Client: The target is a putative flavoprotein from Lactobacillaceae, possibly just one domain of it. Here are the two sequences.
Target: MDPHTNGNTARSVKENFTDFETINLATVKVPPFPGPKTPDEASKIFEKMRNYDRIIIGSPVYFSGISGLTKTMIEWESTQPRDFLTGRRIVAFIRGMSANPSVDQPAYAIIKNFADYAGATFTTI
Starting binder: PSLEELIERYLKERAKKGKRRGNPKPKILIVDEAGEFSEEELEELAEAVVEELEELAEEALEEEEQ

Structure prediction before any mutation:
Amino acid sequence: MDPHTNGNTARSVKENFTDFETINLATVKVPPFPGPKTPDEASKIFEKMRNYDRIIIGSPVYFSGISGLTKTMIEWESTQPRDFLTGRRIVAFIRGMSANPSVDQPAYAIIKNFADYAGATFTTI
Amino acid sequence: PSLEELIERYLKERAKKGKRRGNPKPKILIVDEAGEFSEEELEELAEAVVEELEELAEEALEEEEQ
């Protein structure tokens, strides 16, 4: 670790990083559900969620639902305790051929069910 | 531009308007497939993240007053 590089660039990253963090599901590659225990890829995401005030779950609309990668992550939630995100908010960002939430209700419903199990509040953007 | 770059840009633009309040620093996690969104959709998401961060900061200040 270079202290000088860590000075200017790291400070800028620290300042912005402490406000938000991103996880790209195409990079993390959560294994398919089901399995005998939660894979590290999924458990790390769920553990990280516990450290944030709001969790935005973003997905394209594929066949009137969320993407397969997003659904795969969500399916592992049953391996977590109920109410593990109490006090947090799950925010759905769903976009596709239609941005109208009433047309994309099945995609939003899946994320709402995730929030309900986790004990989190649910909103859309 | 990446989602992170857009969010940082919008945060800096709002900070120039004197919205730098040193406390508290609420945190948002974004779990997505950024590569599957169009540039316009990424801009929408970045703006929404900034708005959520501002709402969280305002809510946290109100809670401290009570």
């Amino acid at each position: 670790m270079d202290p000088h590089t860590n000075g200017n660039t790291a400070r800028s990253v620290k300042e912005n990083f402490t406000d938000f963090e991103t996880i790209n599901l195409a990079t993390v590659k959560v294994p398919p559900f089901p399995g005998p225990k939660t894979p590290d890829e999924a458990s790390k995401i769920f553990e990280k969620m516990r450290n944030y005030d709001r969790i935005i779950i973003g997905s394209p609309v594929y066949f009137s639902g969320i993407s397969g990668l997003t659904k795969t992550m969500i399916e592992w939630e049953s391996t977590q305790p109920r109410d593990f995100l109490t006090g947090r908010r799950i925010v759905a960002f769903i976009r596709g051929m239609s941005a109208n939430p009433s047309v994309d209700q099945p995609a939003y419903a899946i994320i709402k069910n995730f929030a309900d199990y986790a004990g989190a509040t649910f909103t859309t953007i | 531009p990446s989602l992170e770059e857009l969010i940082e840009r919008y945060l800096k633009e709002r900070a120039k308007k004197g919205k730098r309040r040193g406390n508290p620093k609420p945190k948002i996690l974004i779990v997505d497939e950024a590569g599957e969104f169009s540039e316009e959709e990424l801009e929408e998401l970045a703006e929404a993240v900034v708005e959520e961060l501002e709402e969280l900061a305002e809510e946290a200040l109100e809670e401290e007053e009570q």
How does this 66-residue minibinder sit?

Consultant: Nothing here has been measured at the bench: the structures and every effect on binding are computed. In the model, the binder's strand (residues 26–32) pairs with the target's strands through backbone H-bonds. Its I28, L29, I30 and V31 lie against target residues such as F20, I23, L25 and I56. Helix 1 brings E4, I7 and E8 to the target's F20. After a loop carrying F37, helix 2 sets E44 opposite the target's R95, and E52, E55 and E59 near its R54. This is the first parent; a variant replaces it only on a predicted gain.

Client: Take L11E/E41G/E52D. In the parent, L11 on helix 1 has no steady contact. On helix 2, E41 rests against target R95 and E52 forms a salt bridge with target R54. What happens?

Consultant: A predicted loss, so the parent stays. D52 keeps its salt bridge, and E11 now meets target N16, but G41 has no side chain to lay against R95, which may be part of the cost. The three changes can't be separated.

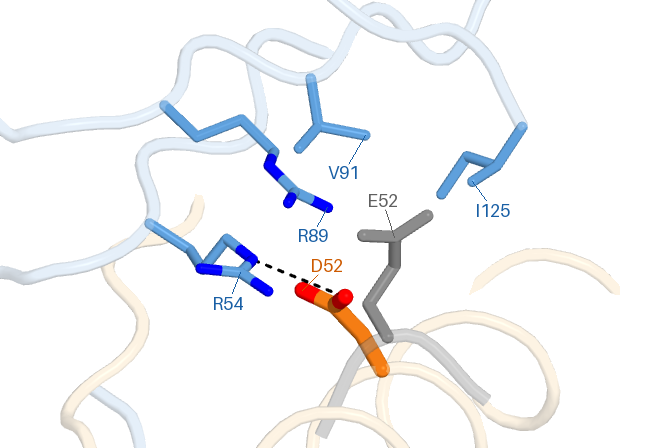
E52D near target R54, R89, V91 and I125, with the old side chain in gray, the new one in orange and the target in blue. Dashes in these pictures mark polar contacts in a single prediction; the text follows the consensus of the predictions, so the two can differ.

Client: Next, E4N/L29W/E59D. E4 contacts target F20 and T22, with an H-bond to T22. L29, mid-strand, sits among target E21, I23, K48, M49, Y52 and I55. E59 pairs with target R54.

Consultant: This variant is predicted to be deleterious. N4 keeps T22 but loses F20, and W29 keeps its neighbors and adds target I45. D59 hardly reaches R54, perhaps because its side chain is shorter. Which mutation costs most is unclear.

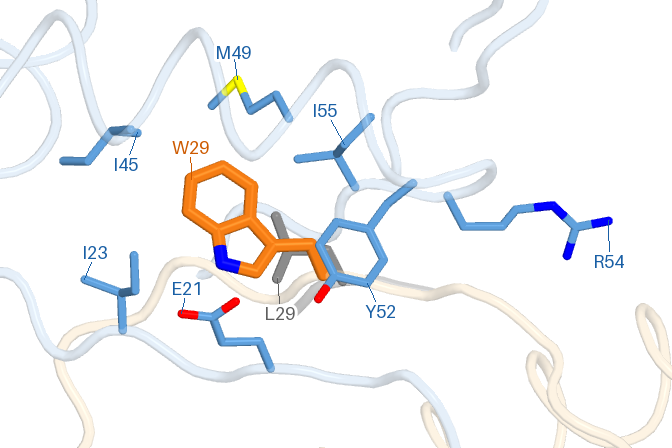
L29W among target E21, I23, I45, M49, Y52, R54 and I55.

Client: And E4R/I30V/A34S on the same parent? I30 lies against target F20, T22 and I56, while A34, in the loop after the strand, only brushes target N24.

Consultant: Predicted to be neutral, so the parent is kept. R4 still covers F20 but gives up T22; V30 loses F20 yet holds T22, I56 and its backbone pairing; S34 gains an H-bond to N24. Valine is only slightly smaller than isoleucine and just as oily, which probably helps.

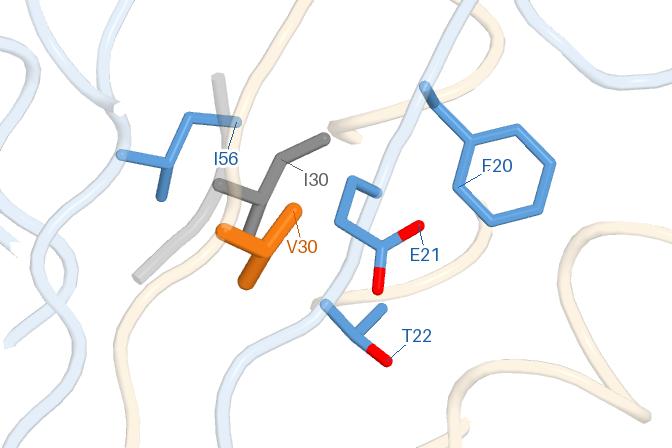
I30V beside target F20, E21, T22 and I56.

Client: What about I7V/L11S/E52F? I7 touches target F20, L11 nothing steadily, and E52 has its salt bridge with target R54.

Consultant: No real change is predicted. V7 reaches target F17 as well as F20, and S11 remains idle. F52 gives up the charge pair but covers target R54, I56, V91 and I125; that aromatic contact may make up for the lost charge.

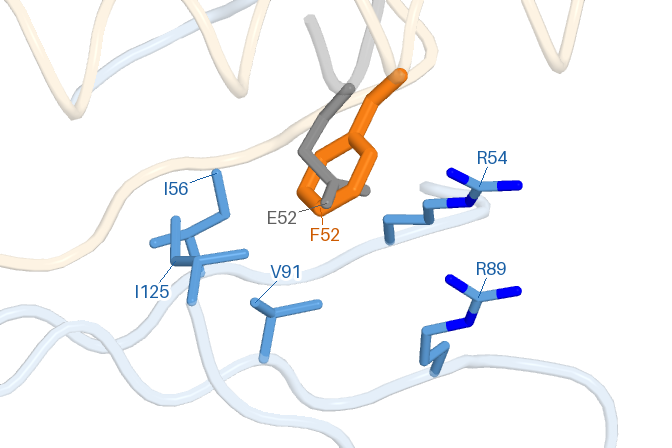
E52F near target R54, I56, R89, V91 and I125.

Client: Now F37E/E44D/E55P. F37 fills a spot formed by target G58, S59, P60, F93 and R95. E44 touches F93 and pairs with R95, and E55 pairs with R54.

Consultant: Here the model gives a large predicted loss. E37 gains a salt bridge with R95, but D44 hardly meets F93 and P55 touches nothing steadily. One new charge pair probably can't replace the broad aromatic contact of F37, though the other two mutations may contribute.

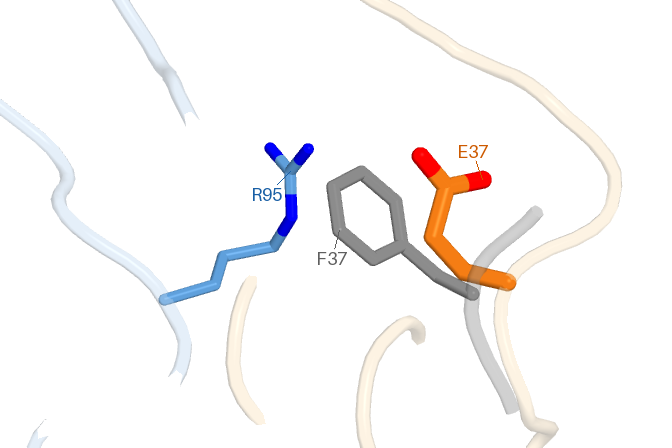
F37E beside target R95, with the old binder laid onto the new pose.

Client: Same parent, K25P/D32Y/L56M. K25, just before the strand, has no steady contact. D32, at the strand's end, pairs through its backbone with target I23 and L25 and touches G58. L56, on helix 2, meets target D53 and R54.

Consultant: A predicted gain, and this variant becomes the new parent. P25 now touches target D19, Y32 adds T22 while keeping its backbone pairing, and M56 holds the same two residues. Tyrosine's larger, partly oily surface is a plausible contributor, but the gain belongs to the trio.

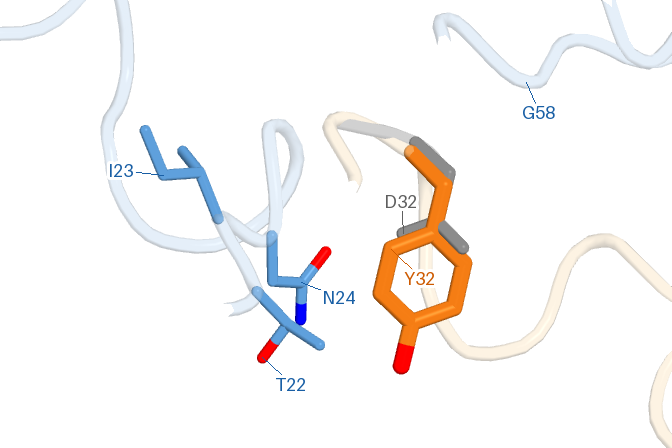
D32Y near target T22, I23, N24 and G58.

Client: On this new parent, K27W/E44R/L45P. K27 rests against target Y52 and its backbone pairs with D53 and R54. E44 still serves F93 and R95, and L45 touches F93.

Consultant: The variant is predicted to be strongly deleterious, and the whole pose shifts. W27 covers target T18, F20 and Y52 but loses the backbone pairing; P45 has no steady contact. R44 now faces R95 with the same positive charge, a likely part of the problem.

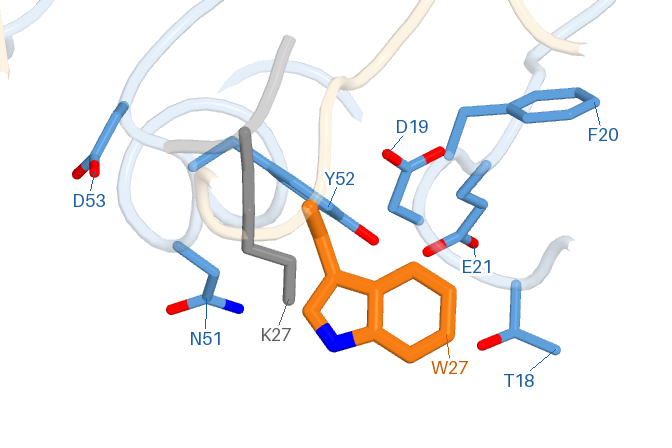
K27W around target T18, D19, F20, E21, N51, Y52 and D53.

Client: Then I28W/L29W/A34Y. I28 touches target I56, L29 has its usual cluster, and A34's backbone H-bonds to N24.

Consultant: Another large predicted loss. Oddly, W28 gains target F20 and R54, W29 gains I45 while losing I55, and Y34 adds contact with N24. The contacts don't explain the result; crowding by so much added bulk is only a guess.

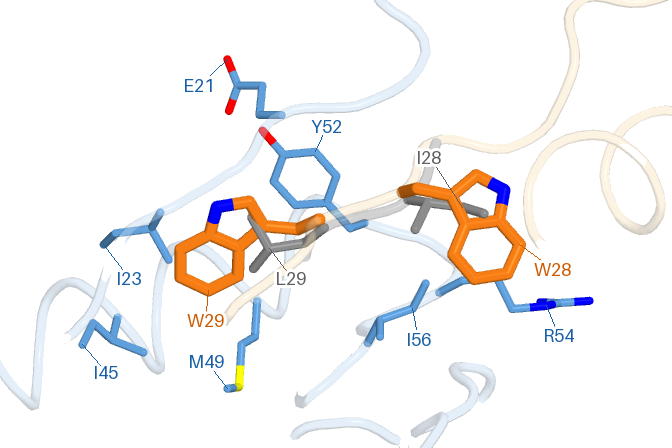
I28W and L29W near target E21, I23, I45, M49, Y52, R54 and I56.

Client: How does I30V/E44A/L45P fare? I30 contacts target F20, T22 and I56; E44 contacts F93 and R95; L45 contacts F93.

Consultant: It is predicted to be deleterious, though less severely. V30 again drops only F20. P45 touches target F93, R95 and I125, but A44 has no charge to offer R95, a likely weakness. The parent is unchanged.

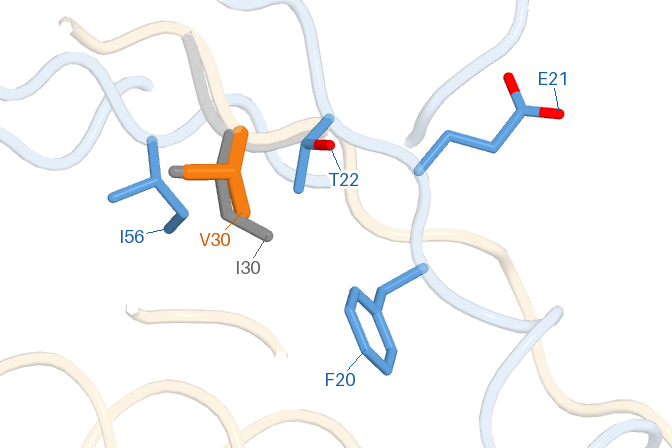
I30V beside target F20, E21, T22 and I56 in this second combination.

Client: And I30V/V31L/E52F? V31 lies against target I23, L25 and M73, and E52 is paired with R54.

Consultant: Predicted to be neutral. L31 trades I23 for target M49, and F52 again spreads over R54, I56, V91 and I125. Y32 loses its side-chain contacts with T22 and G58. Swapping one oily side chain for another at 31 probably keeps that patch satisfied.

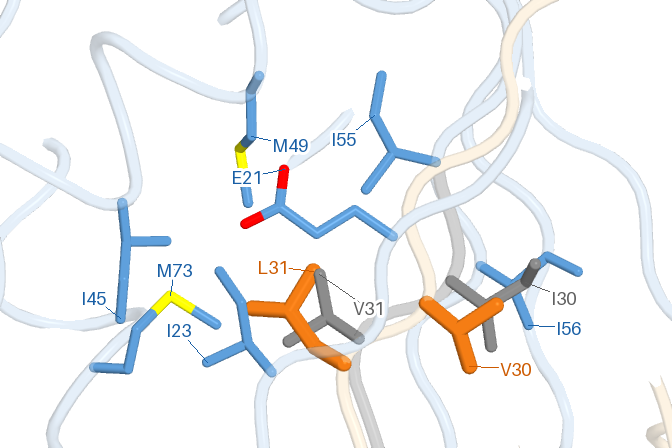
I30V and V31L among target E21, I23, I45, M49, I55, I56 and M73.

Client: Try Y32F/E33D/L45F. Y32 touches target T22 and G58. E33, in the loop, H-bonds to S67 and rests against L69. L45 meets F93.

Consultant: The prediction barely moves, so the parent holds. F32 adds target I23 and N24, D33 keeps L69 but loses S67, and F45 adds I56 and G58. Position 32 seems to manage without tyrosine's hydroxyl as long as the ring remains.

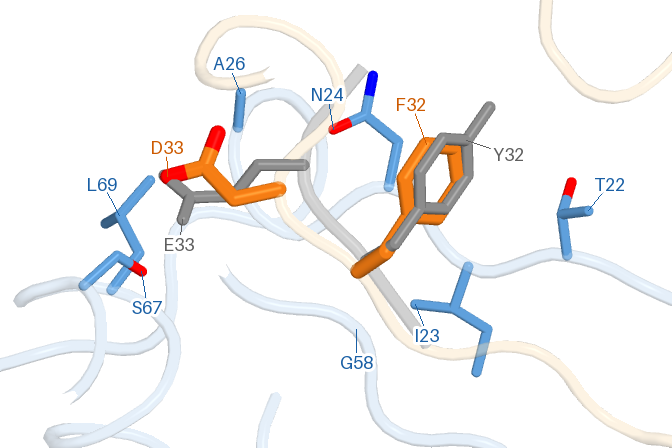
Y32F and E33D near target T22, I23, N24, A26, G58, S67 and L69.

Client: What of E8R/V31R/A34V? In this parent E8 has no steady contact; V31 faces target I23, L25 and M73; A34's backbone bonds to N24.

Consultant: A large predicted loss. R31 keeps the same listed neighbors, R8 grazes target F17, T18 and F20, and V34 adds contact with N24, so contacts alone don't account for it. A likely reason is R31's positive charge placed among oily side chains.

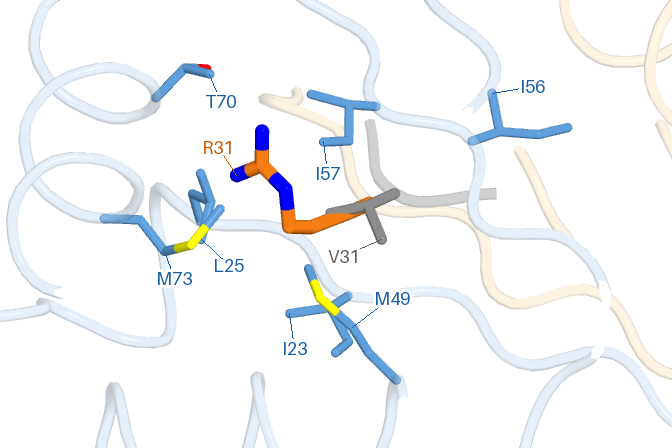
V31R among target I23, L25, M49, I56, I57, T70 and M73.

Client: P24V/P26V/E33P, then. P24 touches nothing steadily, P26 only grazes target D19 and D53, and E33 contacts S67 and L69.

Consultant: This one brings a predicted gain and takes over as parent. V24 and V26 still do little directly. P33 keeps L69 but gives up the H-bond to S67, which binder E36 picks up while also settling against target Y62. That handover may help, but no single mutation can claim the gain.

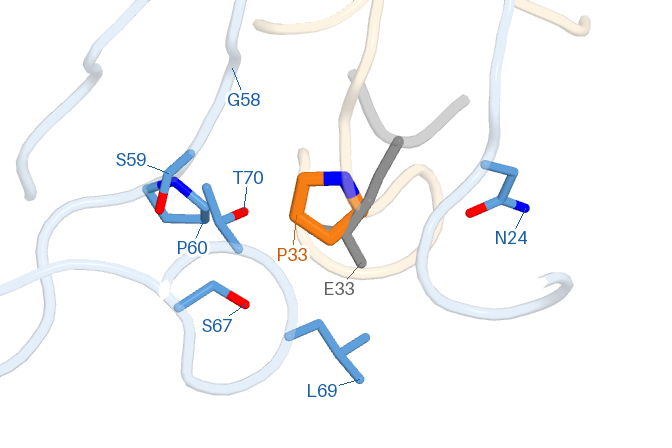
E33P near target N24, G58, S59, P60, S67, L69 and T70.

Client: From that parent, E4R/I28L/A34S. E4 has target F20 and T22, I28 has I56, and A34 has N24.

Consultant: Predicted to be neutral. R4 keeps F20 and forms a salt bridge with target E21, opposite charges that may offset the lost T22 contact. L28 adds R54, and S34 behaves like A34.

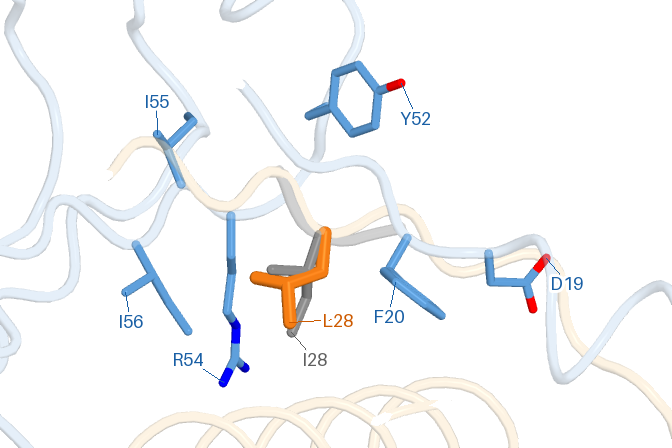
I28L near target D19, F20, Y52, R54, I55 and I56.

Client: And N23G/I28L/E41Q? N23 barely meets target F17, and E41 rests against R95.

Consultant: Again no meaningful change. G23 touches nothing steadily, L28 again adds R54, and Q41 still lies against R95, so a long side chain may serve there even without charge.

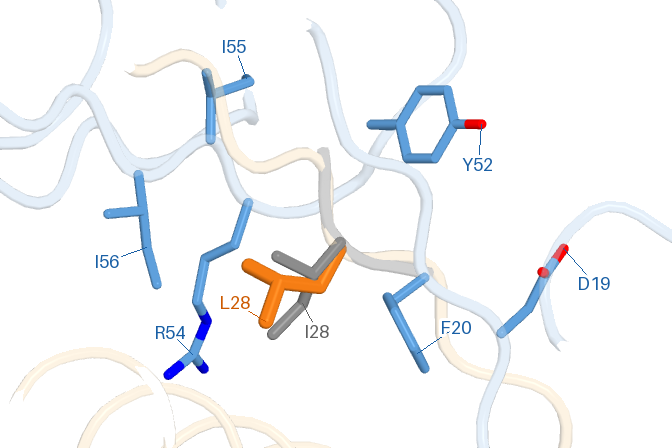
I28L near target D19, F20, Y52, R54, I55 and I56, this time alongside N23G and E41Q.

Client: Next, L11G/L29I/E36Q. L11 now touches target F20, L29 has its cluster, and E36 contacts P60 and Y62, with H-bonds to Y62 and S67.

Consultant: A predicted loss. G11 hardly reaches the target, I29 loses M49, and Q36 keeps S67 but not the H-bond to Y62. Losing L11's oily side chain may contribute, but the shares can't be divided.

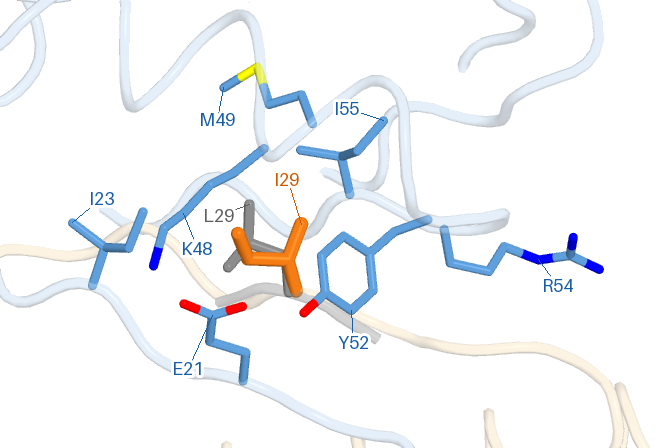
L29I among target E21, I23, K48, M49, Y52, R54 and I55.

Client: Finally, V26L/K27Q/E52R. V26 grazes target T18, D19 and D53; K27 touches Y52 and pairs with D53 through its backbone; E52 bridges to R54.

Consultant: Predicted to be deleterious. L26 still only grazes the target, while Q27 adds D19 and backbone pairing with R54. R52 sits close to target R54 and R89, and like charges repel, so it is the likeliest culprit.

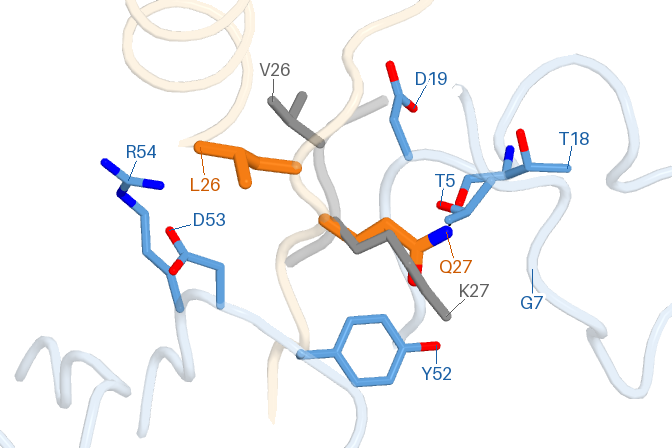
V26L and K27Q near target T5, G7, T18, D19, Y52, D53 and R54.

Client: Which design finishes best?

Consultant: The parent set by P24V/P26V/E33P, which also carries K25P/D32Y/L56M. It shows a large predicted gain over the starting design.
Final binder: PSLEELIERYLKERAKKGKRRGNVPVKILIVYPAGEFSEEELEELAEAVVEELEEMAEEALEEEEQ

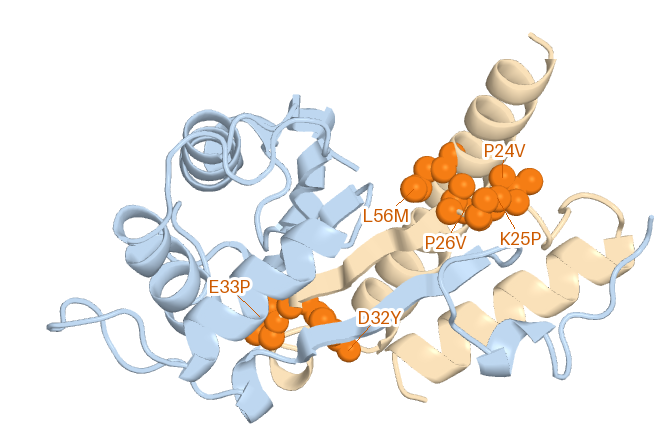
The whole final complex, target in pale blue and binder in pale orange, with the side chains that differ from the start as orange spheres.

Client: So what does this target want from a binder?

Consultant: The predictions favor an oily strand that pairs with the target's strands. Keep leucine at 29: tryptophan and isoleucine appear only in losing variants, though always with other mutations. Position 28 accepts isoleucine or leucine, 30 isoleucine or valine, and 31 valine or leucine; avoid arginine at 31. An aromatic residue suits 32, and proline at 33 belongs to a winning set.

In the loop, keep F37 for its broad contact and E36 for its H-bonds. On helix 2, acidic residues suit the target's R54 and R95: keep E44, and avoid arginine at 44 or 52. Phenylalanine is tolerated at 52, and glutamine at 41. Leucine or phenylalanine fits 45, whereas proline there appears only in losses. Since mutations came in threes, most of these lessons are leanings, not proofs.